An antibody Fv against a MoaD/ThiS family protein

The starting design is an antibody Fv modelled against a MoaD/ThiS family protein from Hellea. Structures and outcomes alike are computed, with nothing measured in a laboratory.

Target sequence: MITILFFGNLGDIFPTMEISLPPSVITIEDLTLWLSENMFISEKTLLKKGNRISINKNIITGNVSLKDGDEIAFMSPLSGG

Starting design: VH: EVHLVESGGGLVQPGRSLRLSCAASGFSLEYPLMHWVRQAPGKGLEWVSDIYDDKSFIGYADSVKGRFTVSRDNAKNSLYLQMNSLRGEDTAIYYCAKFKGLSKRPSPGNRDVWGQGTTVTVSS VL: DIQMTQSPILLSASVGDRVTITCRASQSIDEDLNWYQQRTNGSPRLLIYAADSLYSGVPSRFSGSGSGTDFTLTINSLQPDDEADYYCQQLFYMHHVTFGAGTRLEIK

The predicted pose of the binder on its target:
């Protein structure tokens, strides 16, 4: 079971999720594809320029591995106006 | 091979209840967002409900909200639609489905799967 | 909710023809649109997903195009087995899935 959080403009659109991932979902890129396929949250929306990803409150870059109990956050930047 | 089979349809009087079932084989209902879609005789497809998680990820069309309840039993790999206070306009073929999403990655979980449907007729 | 306006309602054409069916969304849905075929007494069958991607096992004479609000399904070189109803489906998140009202394609 992993927890998925959304912040910024993404948080206005998408609720917090707890999901049981298929065993084939190993990395963050696997997760974004799964969200696009199963929750209709497009990779274009999640990975829009300026968005960031954290795992367990640590900002990540690259295709990081996931494990059971992870907390993943997708964050859009705050906009001044 | 992946397969969905609906059951539980029949002829009922207005105001009565029916419970539809959908059994899955070849894939687990635990992981995808699952849907109920209906089609009245001679009419188009109408989305009815979805479910991923029975506590937080359930949606209903306005036409059925408050009367229909969707649920899932992962141990039986089955999806249910409890239909209360049935009306004539609920007469339709009811499908359960897993929709193809937006991903272009080939994967067994990226399939579009529909059952054959079960017919509900609400008539006096 | 997002309304999908599908046209035409009824289309009559001959084998070998090229036909087009359109859907218009009431707001932008990016590319979040699928196309389905339903033959008489059959379950819906996916043809095109994500506006323009051909689903596995679907003949290449089917194609899709569009983004935002305007979408088109094209059938090149119409075949007898293409006689069916056709539906667009929007899957834009936070809006319930909705289908267009359908297009009946008849072969003369």
């Amino acid at each position: 079971m992993i927890t998925i959080l959304f912040f910024g403009n993404l948080g206005d659109i998408f609720p917090t999720m707890e999901i049981s991932l298929p065993p084939s979902v190993i990395t963050i890129e696997d997760l974004t594809l799964w969200l696009s396929e199963n929750m209709f949250i497009s990779e274009k929306t999640l990975l829009k320029k300026g968005n960031r990803i954290s795992i367990n409150k640590n900002i990540i870059t690259g295709n990081v591995s996931l494990k059971d109990g992870d907390e993943i956050a997708f964050m859009s930047p705050l906009s001044g106006g | 091979e992946v397969h969905l089979v609906e059951s539980g349809g029949g002829l009922v009087q207005p105001g009565r209840s029916l419970r539809l079932s959908c059994a899955a084989s070849g894939f687990s209902l635990e992981y995808p967002l699952m849907h109920w879609v209906r089609q009245a005789p001679g009419k188009g497809l109408e989305w009815v409900s979805d479910i991923y998680d029975d506590k937080s990820f359930i949606g209903y069309a306005d036409s059925v909200k408050g009367r229909f309840t969707v649920s899932r039993d992962n141990a039986k790999n089955s999806l249910y639609l409890q239909m209360n206070s049935l009306r004539g306009e609920d007469t339709a073929i009811y499908y359960c489905a897993k929709f193809k999403g937006l991903s272009k990655r080939p994967s067994p979980g990226n399939r579009d799967v529909w059952g054959q449907g079960t017919t509900v007729t609400v008539s006096s | 909710d997002i309304q999908m306006t599908q046209s035409p309602i009824l289309l009559s054409a001959s084998v070998g023809d090229r036909v087009t069916i359109t859907c218009r969304a009431s707001q932008s849905i990016d590319e979040d649109l699928n196309w389905y075929q339903q033959r008489t007494n059959g379950s819906p069958r996916l043809l095109i997903y994500a506006a323009d991607s051909l689903y596995s096992g679907v003949p290449s004479r089917f194609s899709g195009s569009g983004s935002g609000t305007d979408f088109t399904l094209t059938i090149n070189s119409l075949q007898p087995d293409d006689e069916a109803d056709y539906y667009c489906q929007q899957l834009f998140y936070m809006h319930h899935v909705t289908f267009g009202a359908g297009t009946r394609l008849e072969i003369k």

Residues are numbered sequentially along each chain, without an antibody numbering scheme. The Fv gathers VH L33, H35, F99 and L102 and VL L91 around target F40, an aromatic loop residue. Nearby, CDR-H3 holds target E37, on a helix, through a salt bridge from VH K100 and hydrogen bonds from the backbone of VH G101 and S103. VH Y52 lies against target I19, W34 and M39 and hydrogen-bonds to the backbone of target S20, while VL E31 pairs with target K44.

Trial 1. Grafting VH E30D + VH L33W + VL E31Q onto the starting design greatly loosens its predicted grip. Beforehand, VH E30 grazes target S20, VH L33 rests on target F40, and VL E31 makes its salt bridge. Tryptophan may crowd the space around target F40, and glutamine gives up a charge, but the variant has no reliable pose from which to assign blame.

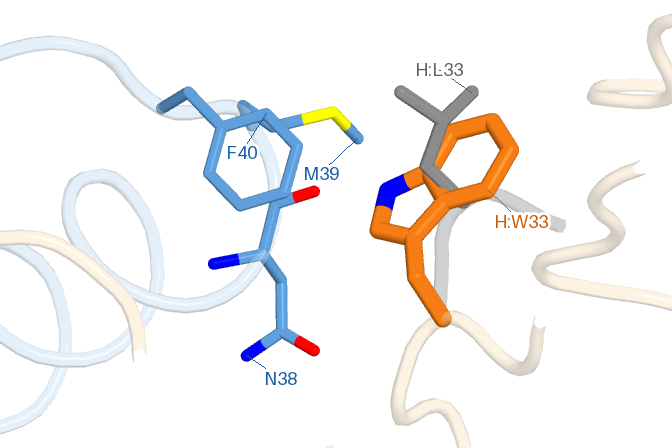
VH L33W beside target N38, M39 and F40, with the old side chain gray, the new one orange and target residues blue. These views use one predicted model apiece and draw its polar contacts as dashes; only those that persist from model to model count as bonds in the text.

Trial 2. From what the model says, VL Y93R likely enhances binding. In CDR-L3, the tyrosine touches target F14, P15, M39 and I41. Arginine lies along target I13 and F14, and VL M94 loses its contact with I13. No salt bridge appears, so the benefit may come from the fit of a long, flexible side chain. This variant becomes the working design.

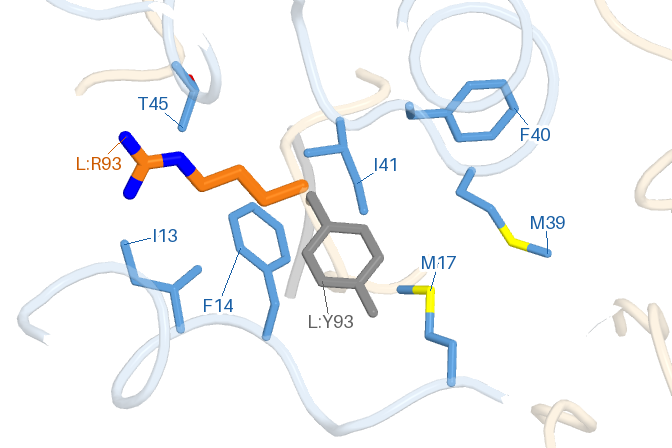
VL Y93R with target I13, F14, M39, I41 and their neighbours.

Trial 3. With VH Y31F + VH F57L + VL V97I, the binder is predicted to end up binding worse. VH 31, in CDR-H1, keeps target P22 and P23 but loses S20 and L21. VH 57, in CDR-H2, trades target P15 for M39, and VL I97 reaches target F40. Elsewhere, VL R93 and M94 both leave target F14. The losses plausibly outweigh the gains, though no single substitution is isolated.

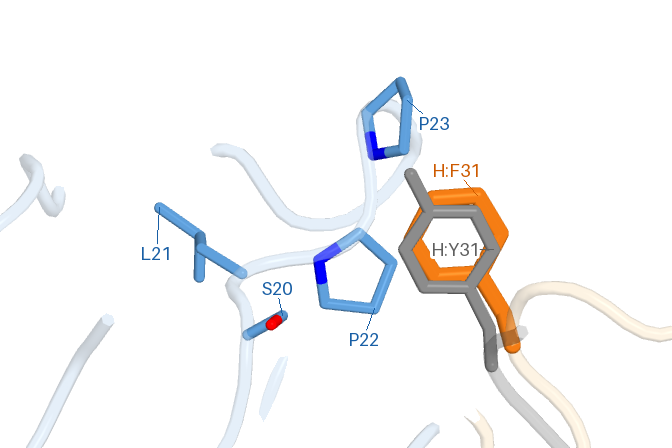
VH Y31F beside target S20, L21, P22 and P23.

Trial 4. Variant VH K100L behaves in the model as a compromised binder. Leucine cannot replace the lysine's salt bridge and scarcely reaches target E37. The backbone bonds from VH G101 and S103 to that glutamate also go. VH S107 and N110 form new hydrogen bonds to it, apparently without making up for the positive charge.

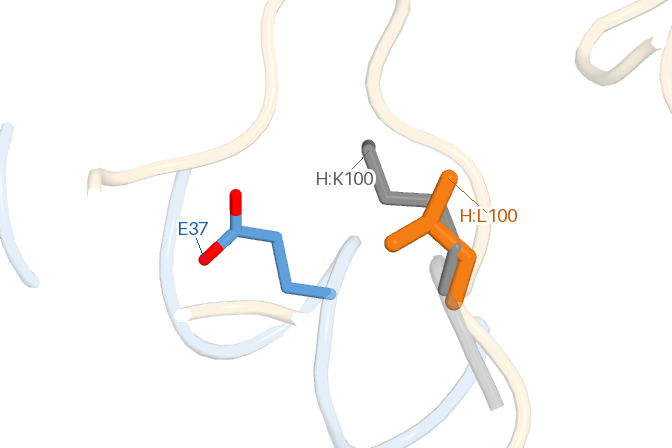
VH K100L beside target E37.

Trial 5. VH Y31F + VH S103K + VH R105K appears to impair predicted binding severely. VH R105, in CDR-H3, touches target L33, hydrogen-bonds to target T32 and the E29 backbone, and pairs with target E43. Lysine keeps none of this, perhaps because it lacks arginine's broad array of hydrogen-bond donors. VH F31 loses target S20, and VH K103 loses a backbone bond to target S36. The VH K100 salt bridge also breaks, so several causes are possible.

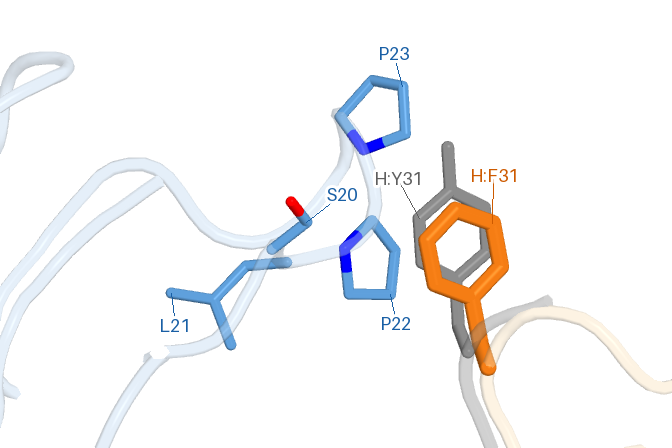
VH Y31F against the target stretch from S20 to P23.

Trial 6. Adding VH K100P + VH S107F + VL V97D to the working design sharply weakens its modelled grip. Proline removes the salt bridge to target E37 and may distort CDR-H3, since the backbone bonds from VH G101 and S103 vanish too. VH F107 meets that glutamate but offers no complementary charge. VL D97 puts an acid where valine brushes the hydrophobic target F40, and finds no lasting partner.

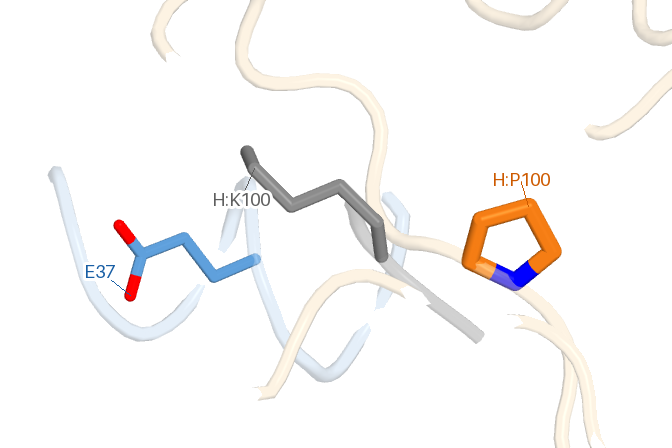
VH K100P beside target E37.

Trial 7. According to the model, VH L33F + VH F57W + VL D32V likely has no real effect on binding. VH 33 shifts from target F40 to M39, VH W57 covers target M17 and M39, and VL 32 stays peripheral. VH H35 loses target F40, while VH R105 gains a salt bridge to target E37. Such exchanges may roughly cancel, and the working design stays as it is.

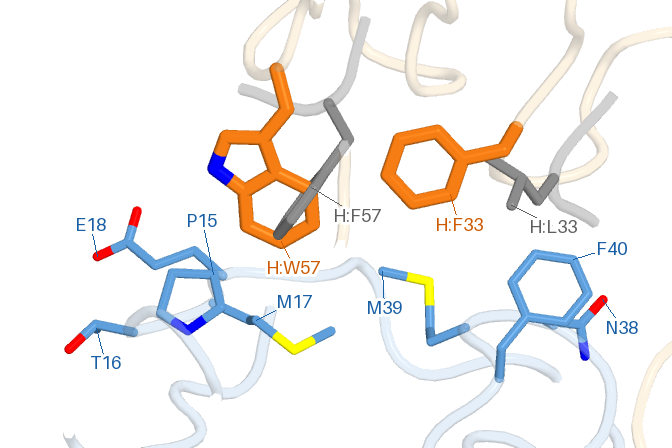
VH F57W + VH L33F with target residues including P15, M17, M39 and F40.

Trial 8. As for VL D32E, the binder is expected to bind about as well as before. Either acid at this CDR-L1 position only skims target F40 and S42, which may explain why the extra length matters little. Farther off, VH K98 gains a salt bridge to target E37 as VH R105 loses one to target E43. The substitution is not kept.

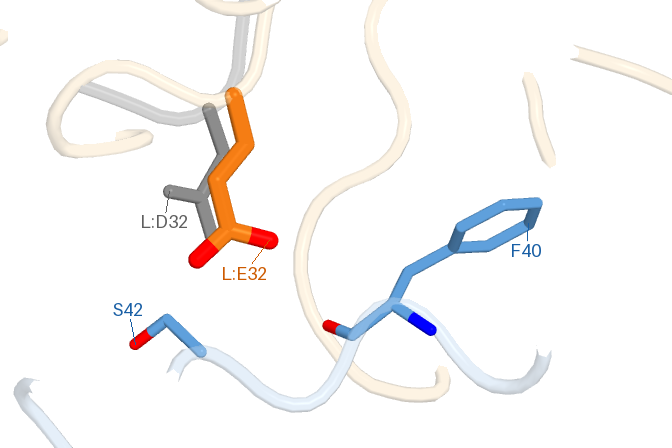
VL D32E near target F40 and S42.

Trial 9. Variant VH D53N is computed to be equivalent to the working design. Aspartate and asparagine alike make only glancing contact with target E18 from CDR-H2. Removing a negative charge near a glutamate could relieve repulsion, but these residues seem too loosely associated for that to count. The aspartate stays.

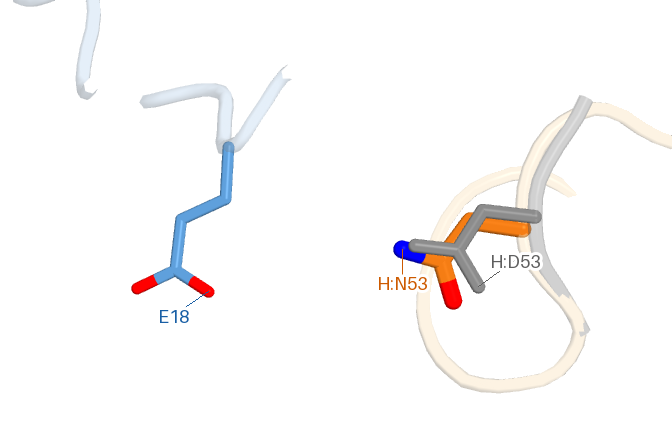
VH D53N near target E18.

Trial 10. VH Y31F + VH P32N + VH L33N appears to improve predicted binding. VH N33 gives up target F40 and settles against target N38, with hydrogen bonds involving each residue's backbone. VH F31 loses target S20 but gains a backbone bond to target W34, and VH L102 gains one to target E37. VH N32 hardly touches the target, though replacing proline may let CDR-H1 adjust. All three substitutions are carried forward, with their separate effects unresolved.

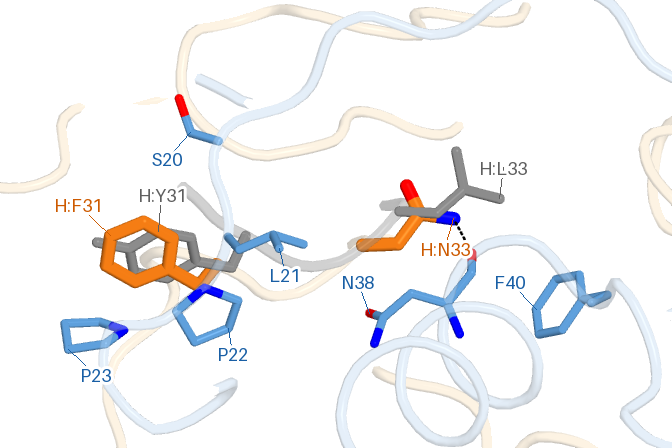
VH Y31F + VH L33N with target S20 to P23, N38 and F40.

Trial 11. Grafting VH K100S + VH N110Y + VL R93V onto the working design greatly loosens its predicted hold. VH S100 and Y110 both lose target E37, and the salt bridge goes with them. VL V93 loses the arginine's contacts with target I13 and F14 and its backbone bond to target F40. CDR-H1 also sheds bonds to target W34 and N38, suggesting disruption across the interface.

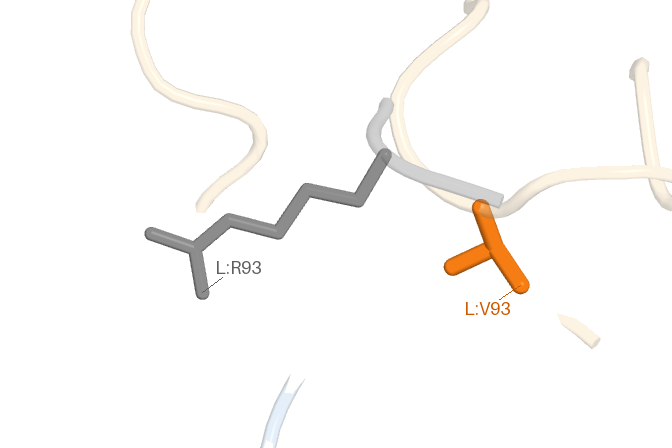
VL R93V, with the old binder laid onto the new pose and no target residue close enough to draw.

Trial 12. From what the model says, VH N33L likely leaves binding much the same. The restored leucine returns to target F40, while the bonds to target N38 and W34 disappear. Hydrophobic packing and hydrogen bonding seem to be comparable options here. The gain in trial 10 therefore does not appear to require the asparagine at VH 33, although the working design keeps it.

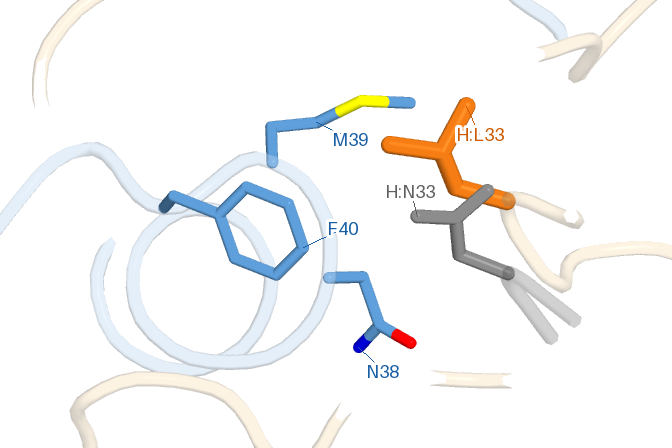
VH N33L beside target N38, M39 and F40.

Trial 13. With VH N33L + VH F57L + VL D32G, the binder ends up binding better in the prediction. VH L33 again exchanges target N38 for F40, and the smaller VH L57 keeps target I19 while releasing M17 and M39. VL G32 makes no stable contact, but its neighbours VL D30 and E31 gain hydrogen bonds to target T45 and S42, respectively. Glycine may help CDR-L1 settle, though the T45 bond also appears in trial 12 without it. Since VH N33L alone is neutral, the gain probably involves one or both of the other substitutions. All three enter the working design.

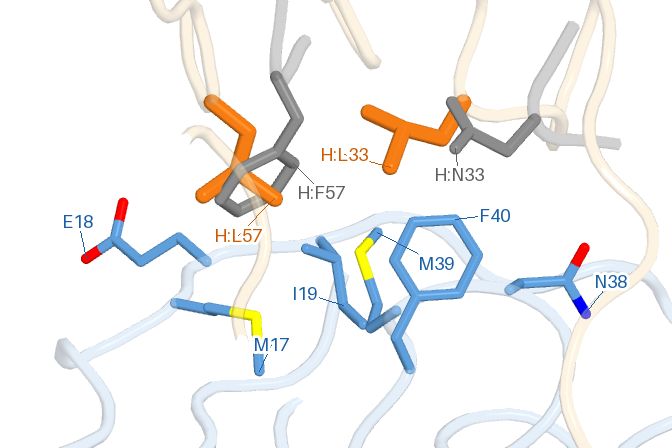
VH F57L + VH N33L with target M17 to I19 and N38 to F40.

Trial 14. Variant VH K100A behaves as a weaker binder in the model. Alanine loses the salt bridge to target E37, and the backbone bonds from VH G101 and L102 to that residue go too. As in trial 4, new hydrogen bonds from VH S107 do not rescue it. Both a large and a small nonpolar replacement fall short, which points to the lysine's charge and reach.

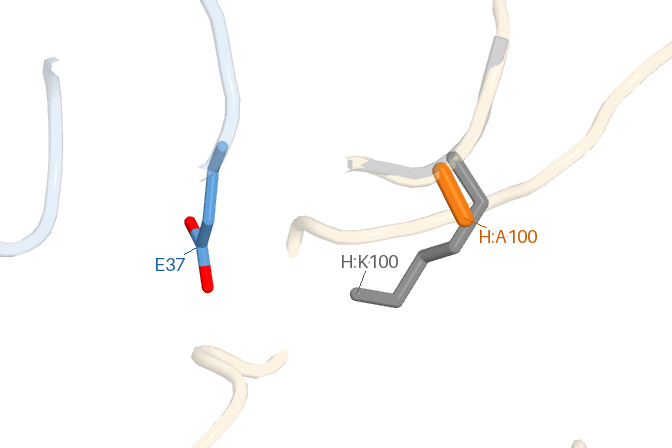
VH K100A beside target E37.

Trial 15. VH L33F + VH N110R + VL L91Y appears to impair modelled binding. VH F33 moves from target F40 to M39, while VH R110 still touches target E37 and VL Y91 still touches target F40. VH L102 loses its backbone bond to target E37. The larger side chains may crowd the centre of the interface, but VH L33F also occurs in the neutral trial 7, and the contacts do not single out a cause.

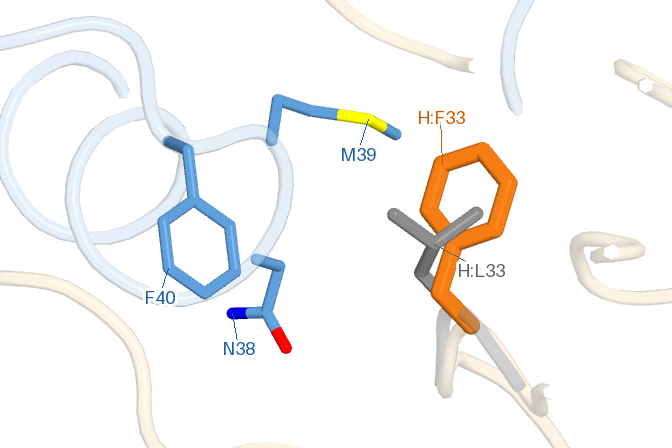
VH L33F beside target N38, M39 and F40.

Trial 16. Adding VH F31Y + VH N32I + VL S53N to the working design leaves its predicted grip essentially unchanged. Either aromatic ring at VH 31 covers target S20, L21 and P22. VH I32 loses only a faint contact with target N38, and VL 53, in CDR-L2, has no steady partner before or after. These substitutions are not kept.

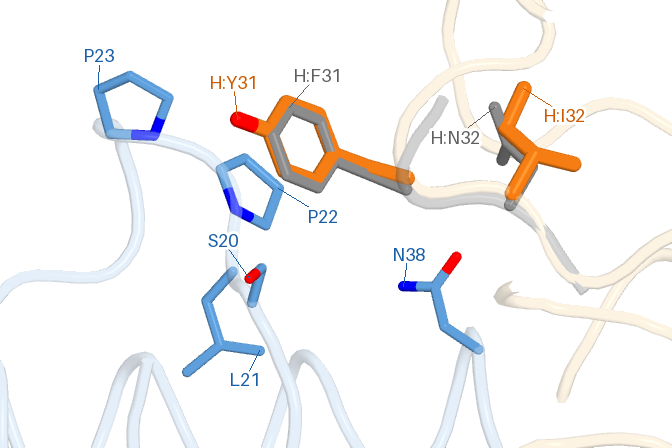
VH F31Y + VH N32I with target S20 to P23 and N38.

The best design overall comes from trial 13. It differs from the start by VH Y31F + VH P32N + VH F57L + VL D32G + VL Y93R, and it is predicted to bind far better, with a confidently modelled interface.

Final design: VH: EVHLVESGGGLVQPGRSLRLSCAASGFSLEFNLMHWVRQAPGKGLEWVSDIYDDKSLIGYADSVKGRFTVSRDNAKNSLYLQMNSLRGEDTAIYYCAKFKGLSKRPSPGNRDVWGQGTTVTVSS VL: DIQMTQSPILLSASVGDRVTITCRASQSIDEGLNWYQQRTNGSPRLLIYAADSLYSGVPSRFSGSGSGTDFTLTINSLQPDDEADYYCQQLFRMHHVTFGAGTRLEIK

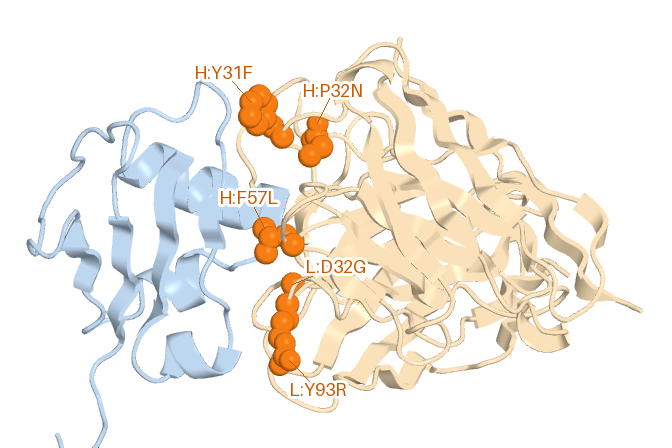
The whole final complex, with the target pale blue, the binder pale orange and side chains that differ from the start as orange spheres.

The predictions favour a binder that holds target E37 with charge and hydrogen bonds while surrounding target F40 with mostly hydrophobic side chains. For E37, that means lysine at VH 100, supported by the backbone of VH 101 to 103. For F40, it means VH L33, H35, F99 and L102 with VL L91 and V97, although asparagine at VH 33 can serve comparably by turning to target N38.

Around this centre, the predictions favour keeping an aromatic ring at VH 31 against target S20 to P22, along with VH Y52 and probably VH R105. Arginine does better than tyrosine at VL 93, although it is not among the final design's main contacts. Leucine at VH 57 and glycine at VL 32 are favoured as part of a combination. The clearest thing to avoid is replacing VH K100, since every variant that does so is predicted to bind worse. Much added bulk or a negative charge beside target F40 also looks risky, though that evidence comes only from combined substitutions.